# A nanobody against an acyl-CoA thioesterase, swap by swap

How can a binder hold on to a surface that mixes charge with grease? This site, on an acyl-CoA thioesterase from Alteromonadaceae, set arginines, lysines and a glutamate among hydrophobic side chains, across several strands and their neighbouring loops. Covering such a surface displaces water, so buried charges need new partners while nonpolar patches need a close fit.

The target: MKRVALNYNIPFFDVDSYRVVWHGNYPKYLEMSRCALLNDIGCPYGVMEEHGFFFPIVDLQVKYVKPLVFEQKIIIESYLVEWKNRLKINYVIRDQQSGDICTKAKSTQFAVAMAERITQYEMPAFVVDAVNAWMKKDD

The starting nanobody: QVQLQESGGGLVQPGGSLRLSCAASGSKISEYSMGWYRQPPGKQREWVATIINPRYILYADSVKGRFAISRDNAKNTVYLQMNDLKPEDTAVYYCNADGDFGDSWGQGTQVTVSS

This is the structural model for those sequences.
Amino acid sequence: MKRVALNYNIPFFDVDSYRVVWHGNYPKYLEMSRCALLNDIGCPYGVMEEHGFFFPIVDLQVKYVKPLVFEQKIIIESYLVEWKNRLKINYVIRDQQSGDICTKAKSTQFAVAMAERITQYEMPAFVVDAVNAWMKKDD
Amino acid sequence: QVQLQESGGGLVQPGGSLRLSCAASGSKISEYSMGWYRQPPGKQREWVATIINPRYILYADSVKGRFAISRDNAKNTVYLQMNDLKPEDTAVYYCNADGDFGDSWGQGTQVTVSS
Repeated sequence: MKRVALNYNIPFFDVDSYRVVWHGNYPKYLEMSRCALLNDIGCPYGVMEEHGFFFPIVDLQVKYVKPLVFEQKIIIESYLVEWKNRLKINYVIRDQQSGDICTKAKSTQFAVAMAERITQYEMPAFVVDAVNAWMKKDD
Repeated sequence: QVQLQESGGGLVQPGGSLRLSCAASGSKISEYSMGWYRQPPGKQREWVATIINPRYILYADSVKGRFAISRDNAKNTVYLQMNDLKPEDTAVYYCNADGDFGDSWGQGTQVTVSS
């Protein structure tokens, strides 16, 4: 699937006393890229809410290949891998200067109907329609 | 599983140009972050350039302004245009596709820059 990317410079607030990114900040980096991806698709979280659905994260896997450090310039990539029953997204964090892959990650979301608070077995049609339209657009 | 084949290497004088091609089969290159790496004689492989998508292209400092990576999705091919070549650009050049289950690599193409 098409990849979305964004730039990020590691600030002092993200690092521990060794100037290494505290592992608890990684979901934040992933979410920033996930929001950019969903916006590019036409299904930002606001649109999902308007259709009456929440999309909670139910699984998150992070592989720490190389540490991230203070002032490091990174690219956070994301791309969609499934949208039939679950929303599955893969991520890559890359060092902008060396080209090295520093992190690989995966997330899984379910659709939950807000009023009934019921998990859906299939992705709602508005998500599938948005993804199909998005796939037809040029990169 | 994507398969990659490089071509376009050769012998060139300093200041010259070459265009490398990386033809892909088995998968669409638009699904990958595509890259070029090189291995100079007696040295470790080093990164040259990456194209994530048309808006996000990265270069190593040593090649910025001289090299240009591009892709043609219709031909399923990635290119590396190399201009103003220097003896230090002499290396085996490898195409790379970053996939979910690891990298795919081509066999490499030799570029030699010498008088």

All the structures and binding effects here were computed, and none was measured. Numbering ran sequentially along each chain, without an antibody scheme. Every swap was in the nanobody, and each variant was built from the best design so far, the incumbent, and compared with it.

## Y32D, S33G and G99D

The first variant combined Y32D and S33G in CDR1 with G99D in CDR3, for a large predicted loss. No reliable pose emerged. The binder's S33 had hydrogen-bonded to target R3 and E77, while Y32 and G99 had only grazed R3 and K104, respectively. Removing the serine side chain or adding acids might have been responsible, but the effects could not be separated.

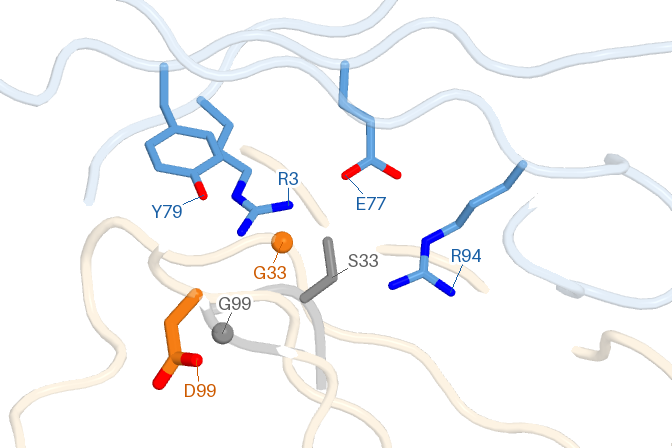
S33G and G99D near target R3, E77, Y79 and R94, with old side chains gray, new ones orange and target residues blue. Dashes in these pictures mark polar contacts in a single prediction; the discussion ignores those that don't recur across predictions.

## S33Y, I52V and D98G

With S33Y, I52V and D98G, the nanobody was expected to be a much weaker binder, and its placement became uncertain. In CDR2, I52 had rested against target I75 and E77. In CDR3, D98 had formed salt bridges with target R3, R94 and K104, despite lying near E77. Glycine removed that charge, valine shortened a packing side chain, and tyrosine added bulk. Any of these could have mattered.

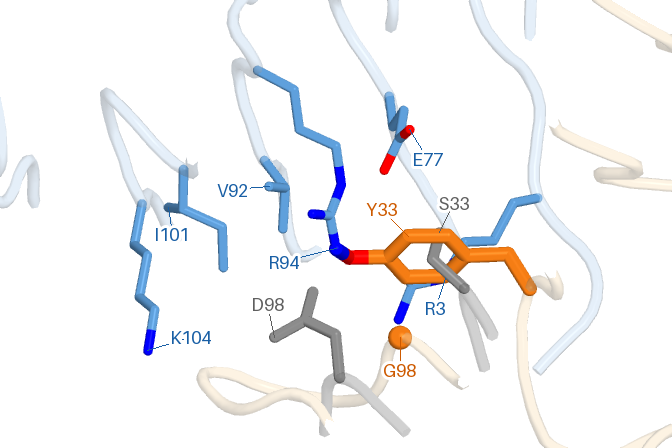
S33Y and D98G beside target R3, E77, R94 and K104.

## L58P

L58P, in CDR2, was predicted to destabilize the complex severely. The leucine had lain against target I75, R94 and Q96; with proline, no dependable pose was found. Proline has less reach and lacks a backbone NH, so it may have disturbed both the packing and the nanobody's local shape.

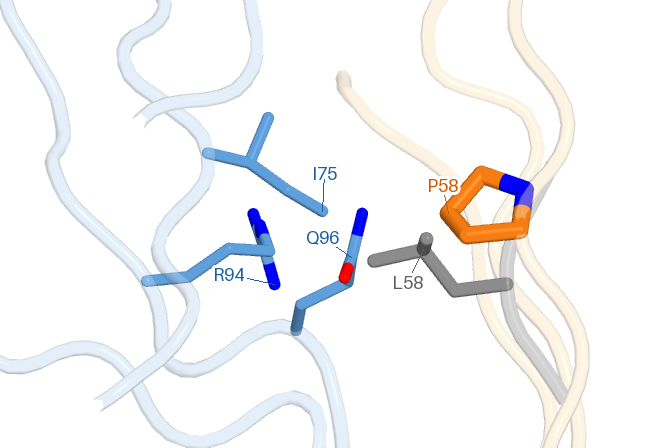
L58P facing target I75, R94 and Q96.

## G102S

G102S left predicted binding essentially unchanged. This CDR3 glycine had no consistent contact, and serine only brushed target K104, apparently too lightly to matter. The incumbent stayed.

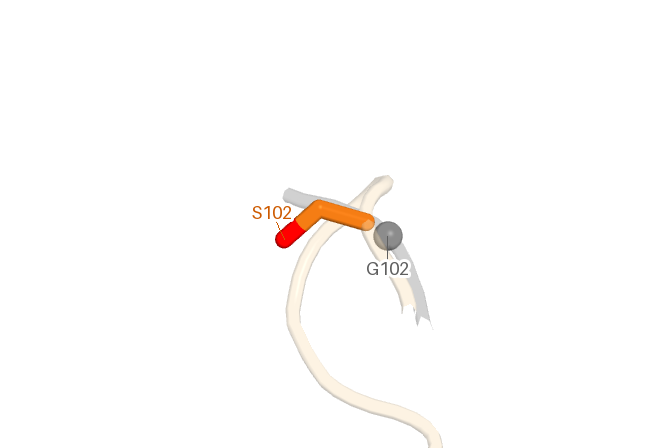
G102S, with no target residue near enough to be drawn.

## I52K

A large predicted loss followed I52K. The isoleucine's contacts with target I75 and E77 gave way to an unresolved pose. Lysine might seem a natural partner for E77, but target R3 and R94 were also nearby. Probably this spot suited a hydrophobic side chain better than another positive charge.

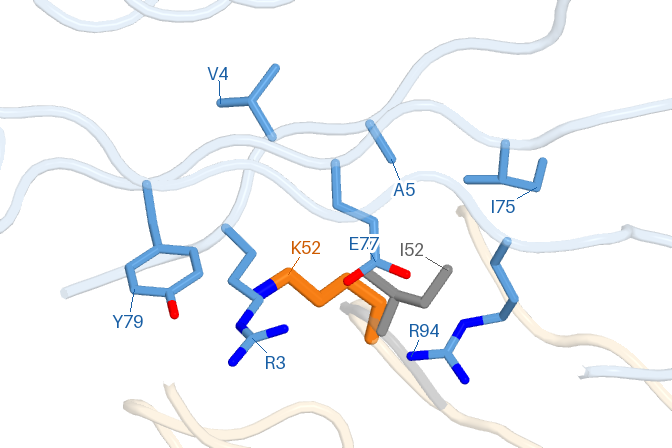
I52K laid onto the incumbent's pose, among target R3, I75, E77 and R94.

## E31M

E31M, in CDR1, brought a predicted gain and became the incumbent. Glutamate had scarcely reached target M1 and R3. Methionine settled against M1 and hydrogen-bonded through its backbone to R3. Meanwhile, binder S30 gained a hydrogen bond to the M1 backbone, and I52 met R3. A flexible, nonpolar side chain plausibly helped the loop sit closer to the start of the target chain.

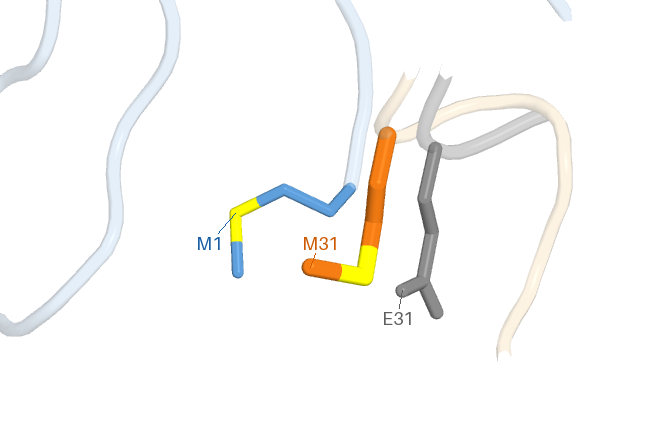
E31M next to target M1.

## S33Y

On its own, S33Y was predicted to destabilize the complex greatly. The incumbent's serine hydrogen-bonded to target R3, E77 and R94, whereas the tyrosine variant had no credible pose. Both side chains carry a hydroxyl, but the ring was probably too large for the space among these charges.

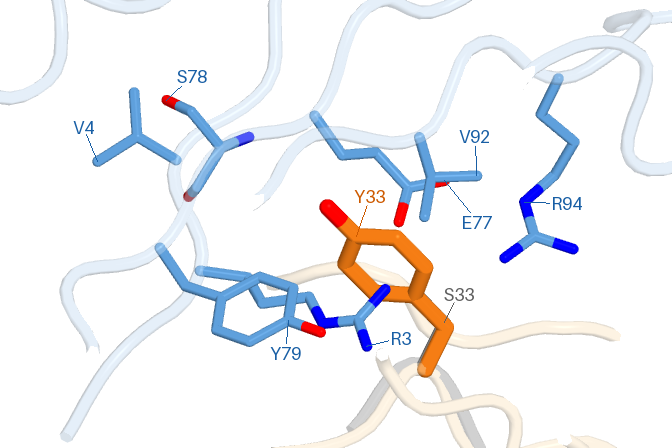
S33Y laid onto the incumbent's pose, near target R3, E77, Y79 and R94.

## D98I

D98I was expected to make a far weaker binder, and it could not be placed reliably. The aspartate had paired with target R3 and R94, touched I101 and bonded to R3 through its backbone. Isoleucine would remove any repulsion from target E77, but would also leave the arginines without their partner, which was likely the greater cost.

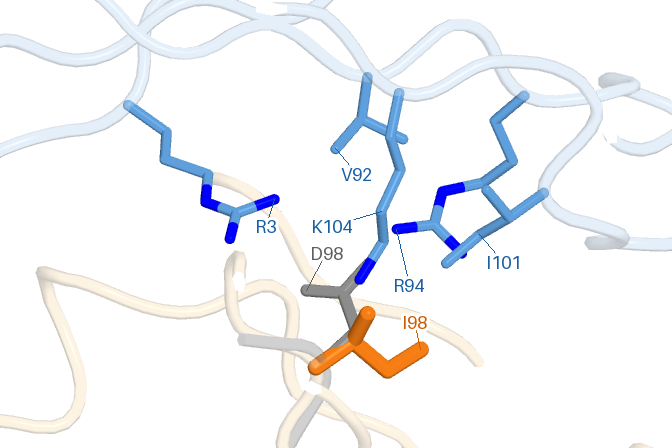
D98I laid onto the incumbent's pose, facing target R3, R94, I101 and K104.

## S33G, G99H and D103K

Together, S33G, G99H and D103K produced a large predicted loss. This time a pose remained. Glycine 33 gave up the serine's hydrogen bonds and hardly touched target R3 and R94, and binder S30 lost its bond to M1. Histidine 99 kept the backbone bond that glycine had made to target K104, while lysine 103 lost the aspartate's faint contact there. A looser CDR1 or a more positive CDR3 could each explain the result.

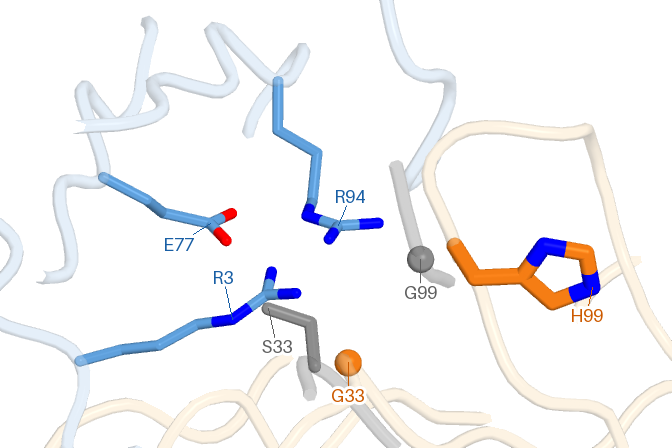
S33G and G99H, with target R3, E77 and R94.

## N53D

The CDR2 swap N53D was predicted to destabilize the complex sharply, leaving no convincing pose. Asparagine had hydrogen-bonded to the backbone of target R3. Aspartate has nearly the same shape, but is charged and lacks the amide's hydrogen-bond donor. That suggested the backbone needed a neutral partner, even though R3's side chain was positive.

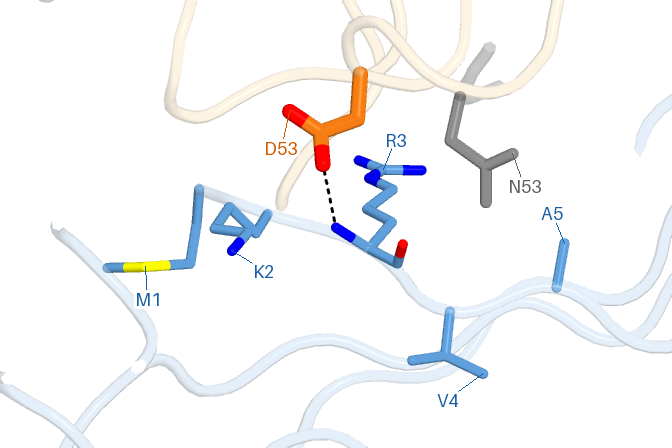
N53D alongside target residues M1 through A5.

## Y56A and F101W

Y56A with F101W was expected to give a stronger binder, and both swaps were carried forward. In CDR2, tyrosine 56 had covered target A5, L6 and I75 and bonded to the A5 backbone; alanine kept little of this. In CDR3, phenylalanine 101 had made no lasting contact, but tryptophan spread over target K63, K104, A105 and K106.

Lysine's long hydrocarbon stem suits an aromatic ring, so this new patch may have outweighed the losses, which included binder D98's salt bridge to R94 and D100's hydrogen bond to Y79. Neither swap was tested alone.

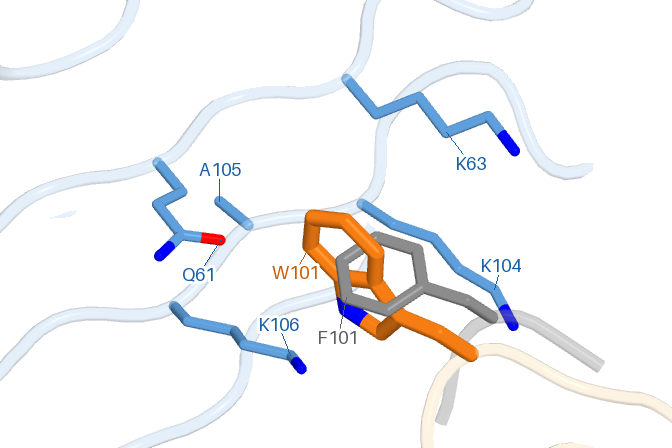
F101W beside target K63, K104, A105 and K106.

## Y32N, S33E and D98S

The combination of Y32N, S33E and D98S gave a large predicted loss and no trustworthy pose. Binder Y32 had only skimmed target R3. Serine 98 could not reproduce the aspartate's salt bridges to R3 and K104, and glutamate 33 put a longer, acidic side chain where serine had bonded to R3 and E77. Lost pairing, crowding and repulsion were all plausible causes.

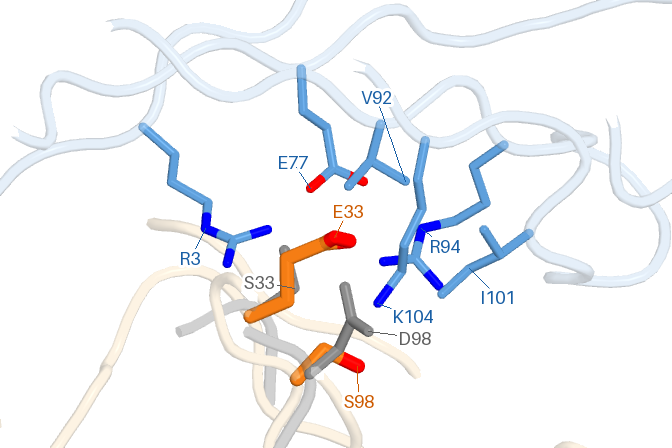
D98S and S33E laid onto the incumbent's pose, near target R3, E77, R94 and K104.

## L58I

L58I made no appreciable difference to predicted binding and was not kept. Leucine had been touching target R94 and Q96. Isoleucine also reached I75, and binder D98 regained its salt bridge to R94. The added contacts brought no evident benefit, suggesting that either branched hydrophobic side chain served.

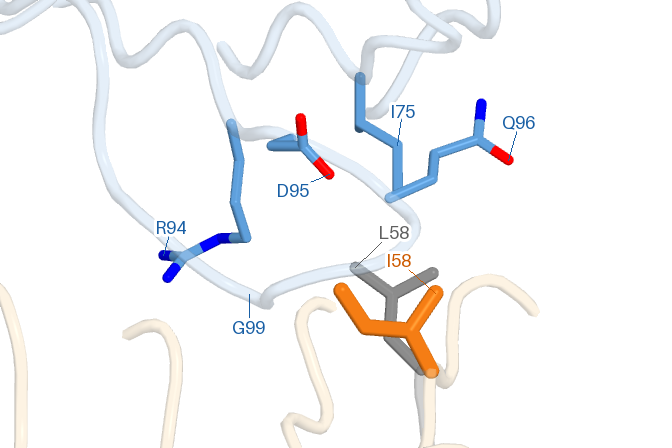
L58I near target I75, R94 and Q96.

## S30F

With S30F, predicted binding held about level, and the incumbent remained. The CDR1 serine had by now only a glancing contact with target M1, whereas phenylalanine lay against it. Perhaps covering more of an exposed chain end was worth little.

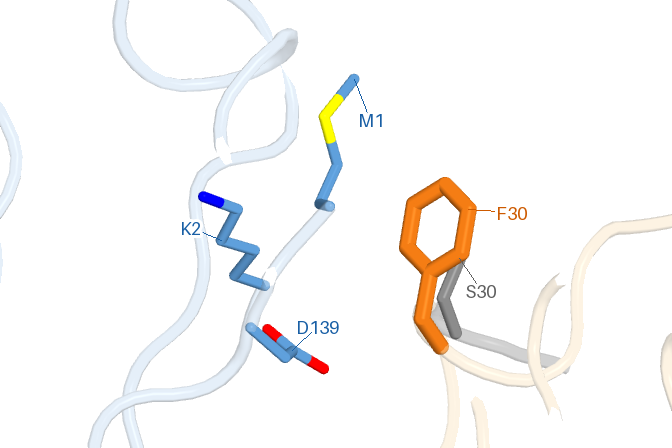
S30F near target M1, K2 and D139.

## G99Y

G99Y was predicted to stabilize the complex and became the incumbent. Glycine had barely reached target R3 and Y79; tyrosine rested on Y79, and binder D100 gained a salt bridge to K106. Binder S33 now leaned on R3 but lost its hydrogen bonds to R3 and E77, and D98 left I101. The contact between aromatic side chains probably helped repay those losses. Aspartate and histidine had been tried here only alongside other swaps, so they offered no clean comparison.

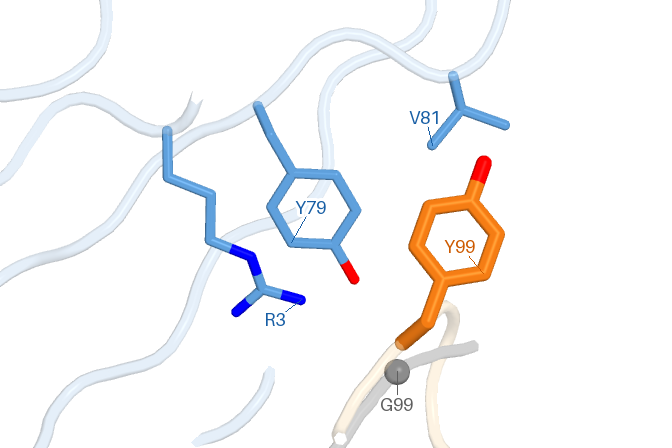
G99Y with target R3, Y79 and V81.

## Y32S, S33A and L58I

Y32S, S33A and L58I together yielded a predicted gain, and all were kept. Serine 32, like the tyrosine, only grazed target R3. Alanine 33 stayed against R3 without the serine's bond to R94, and isoleucine 58 traded R94 for I75 while retaining Q96. Binder M31 gained contacts with target K2, Y79 and W134. Binder D98 escaped its closeness to E77, although its salt bridge to K104 and that of D100 to K106 disappeared.

L58I alone had been neutral in an earlier incumbent, so the smaller CDR1 side chains may have let M31 settle further in. No single swap could be credited.

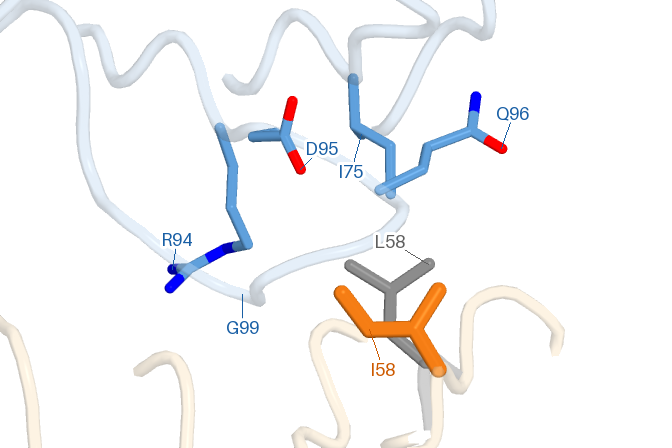
L58I beside target I75, R94 and Q96.

## What the predictions favored

That last variant was the best overall, with a confidently modelled interface and a large predicted gain over the start. It carried E31M, Y32S, S33A, Y56A, L58I, G99Y and F101W.

Its sequence: QVQLQESGGGLVQPGGSLRLSCAASGSKISMSAMGWYRQPPGKQREWVATIINPRAIIYADSVKGRFAISRDNAKNTVYLQMNDLKPEDTAVYYCNADYDWGDSWGQGTQVTVSS

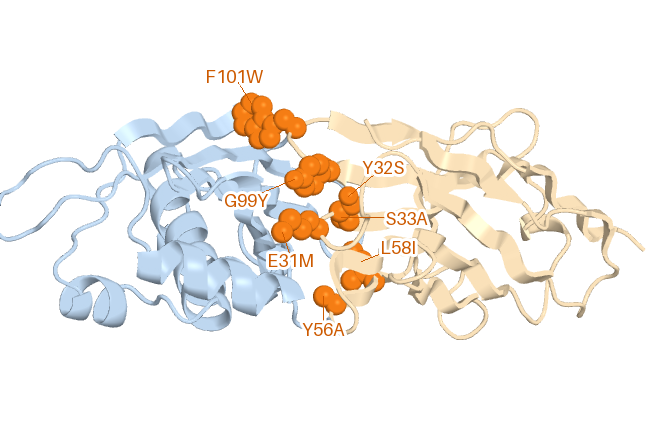
The whole complex, with the target pale blue, the nanobody pale orange and side chains that differ from the start as orange spheres.

The predictions favored a binder organized around target R3, with an aspartate at 98 to pair with its charge and a neutral asparagine at 53 to bond to its backbone. Position 33 suited a small side chain, serine or alanine, whose hydrogen bonds appeared dispensable. Isoleucine 52 and leucine or isoleucine 58 supplied hydrophobic cover around target I75.

Around that centre, the favored design used nonpolar and aromatic surface: methionine 31 against target K2, Y79, W134 and M135, tyrosine 99 against Y79, and tryptophan 101 across K63 and K104 to K106. Binder W47 on target S98 and G99, R71 paired with D139, and D100 bonded to Y79 and N90 also contributed contacts, but were never varied.

The single swaps argued against a bulky ring at 33, lysine at 52, aspartate at 53, proline at 58 and a hydrophobic replacement for D98. Glycine or glutamate at 33 was also suspect, though seen only in combinations. Extra contact at 30 or 102 offered no clear predicted benefit.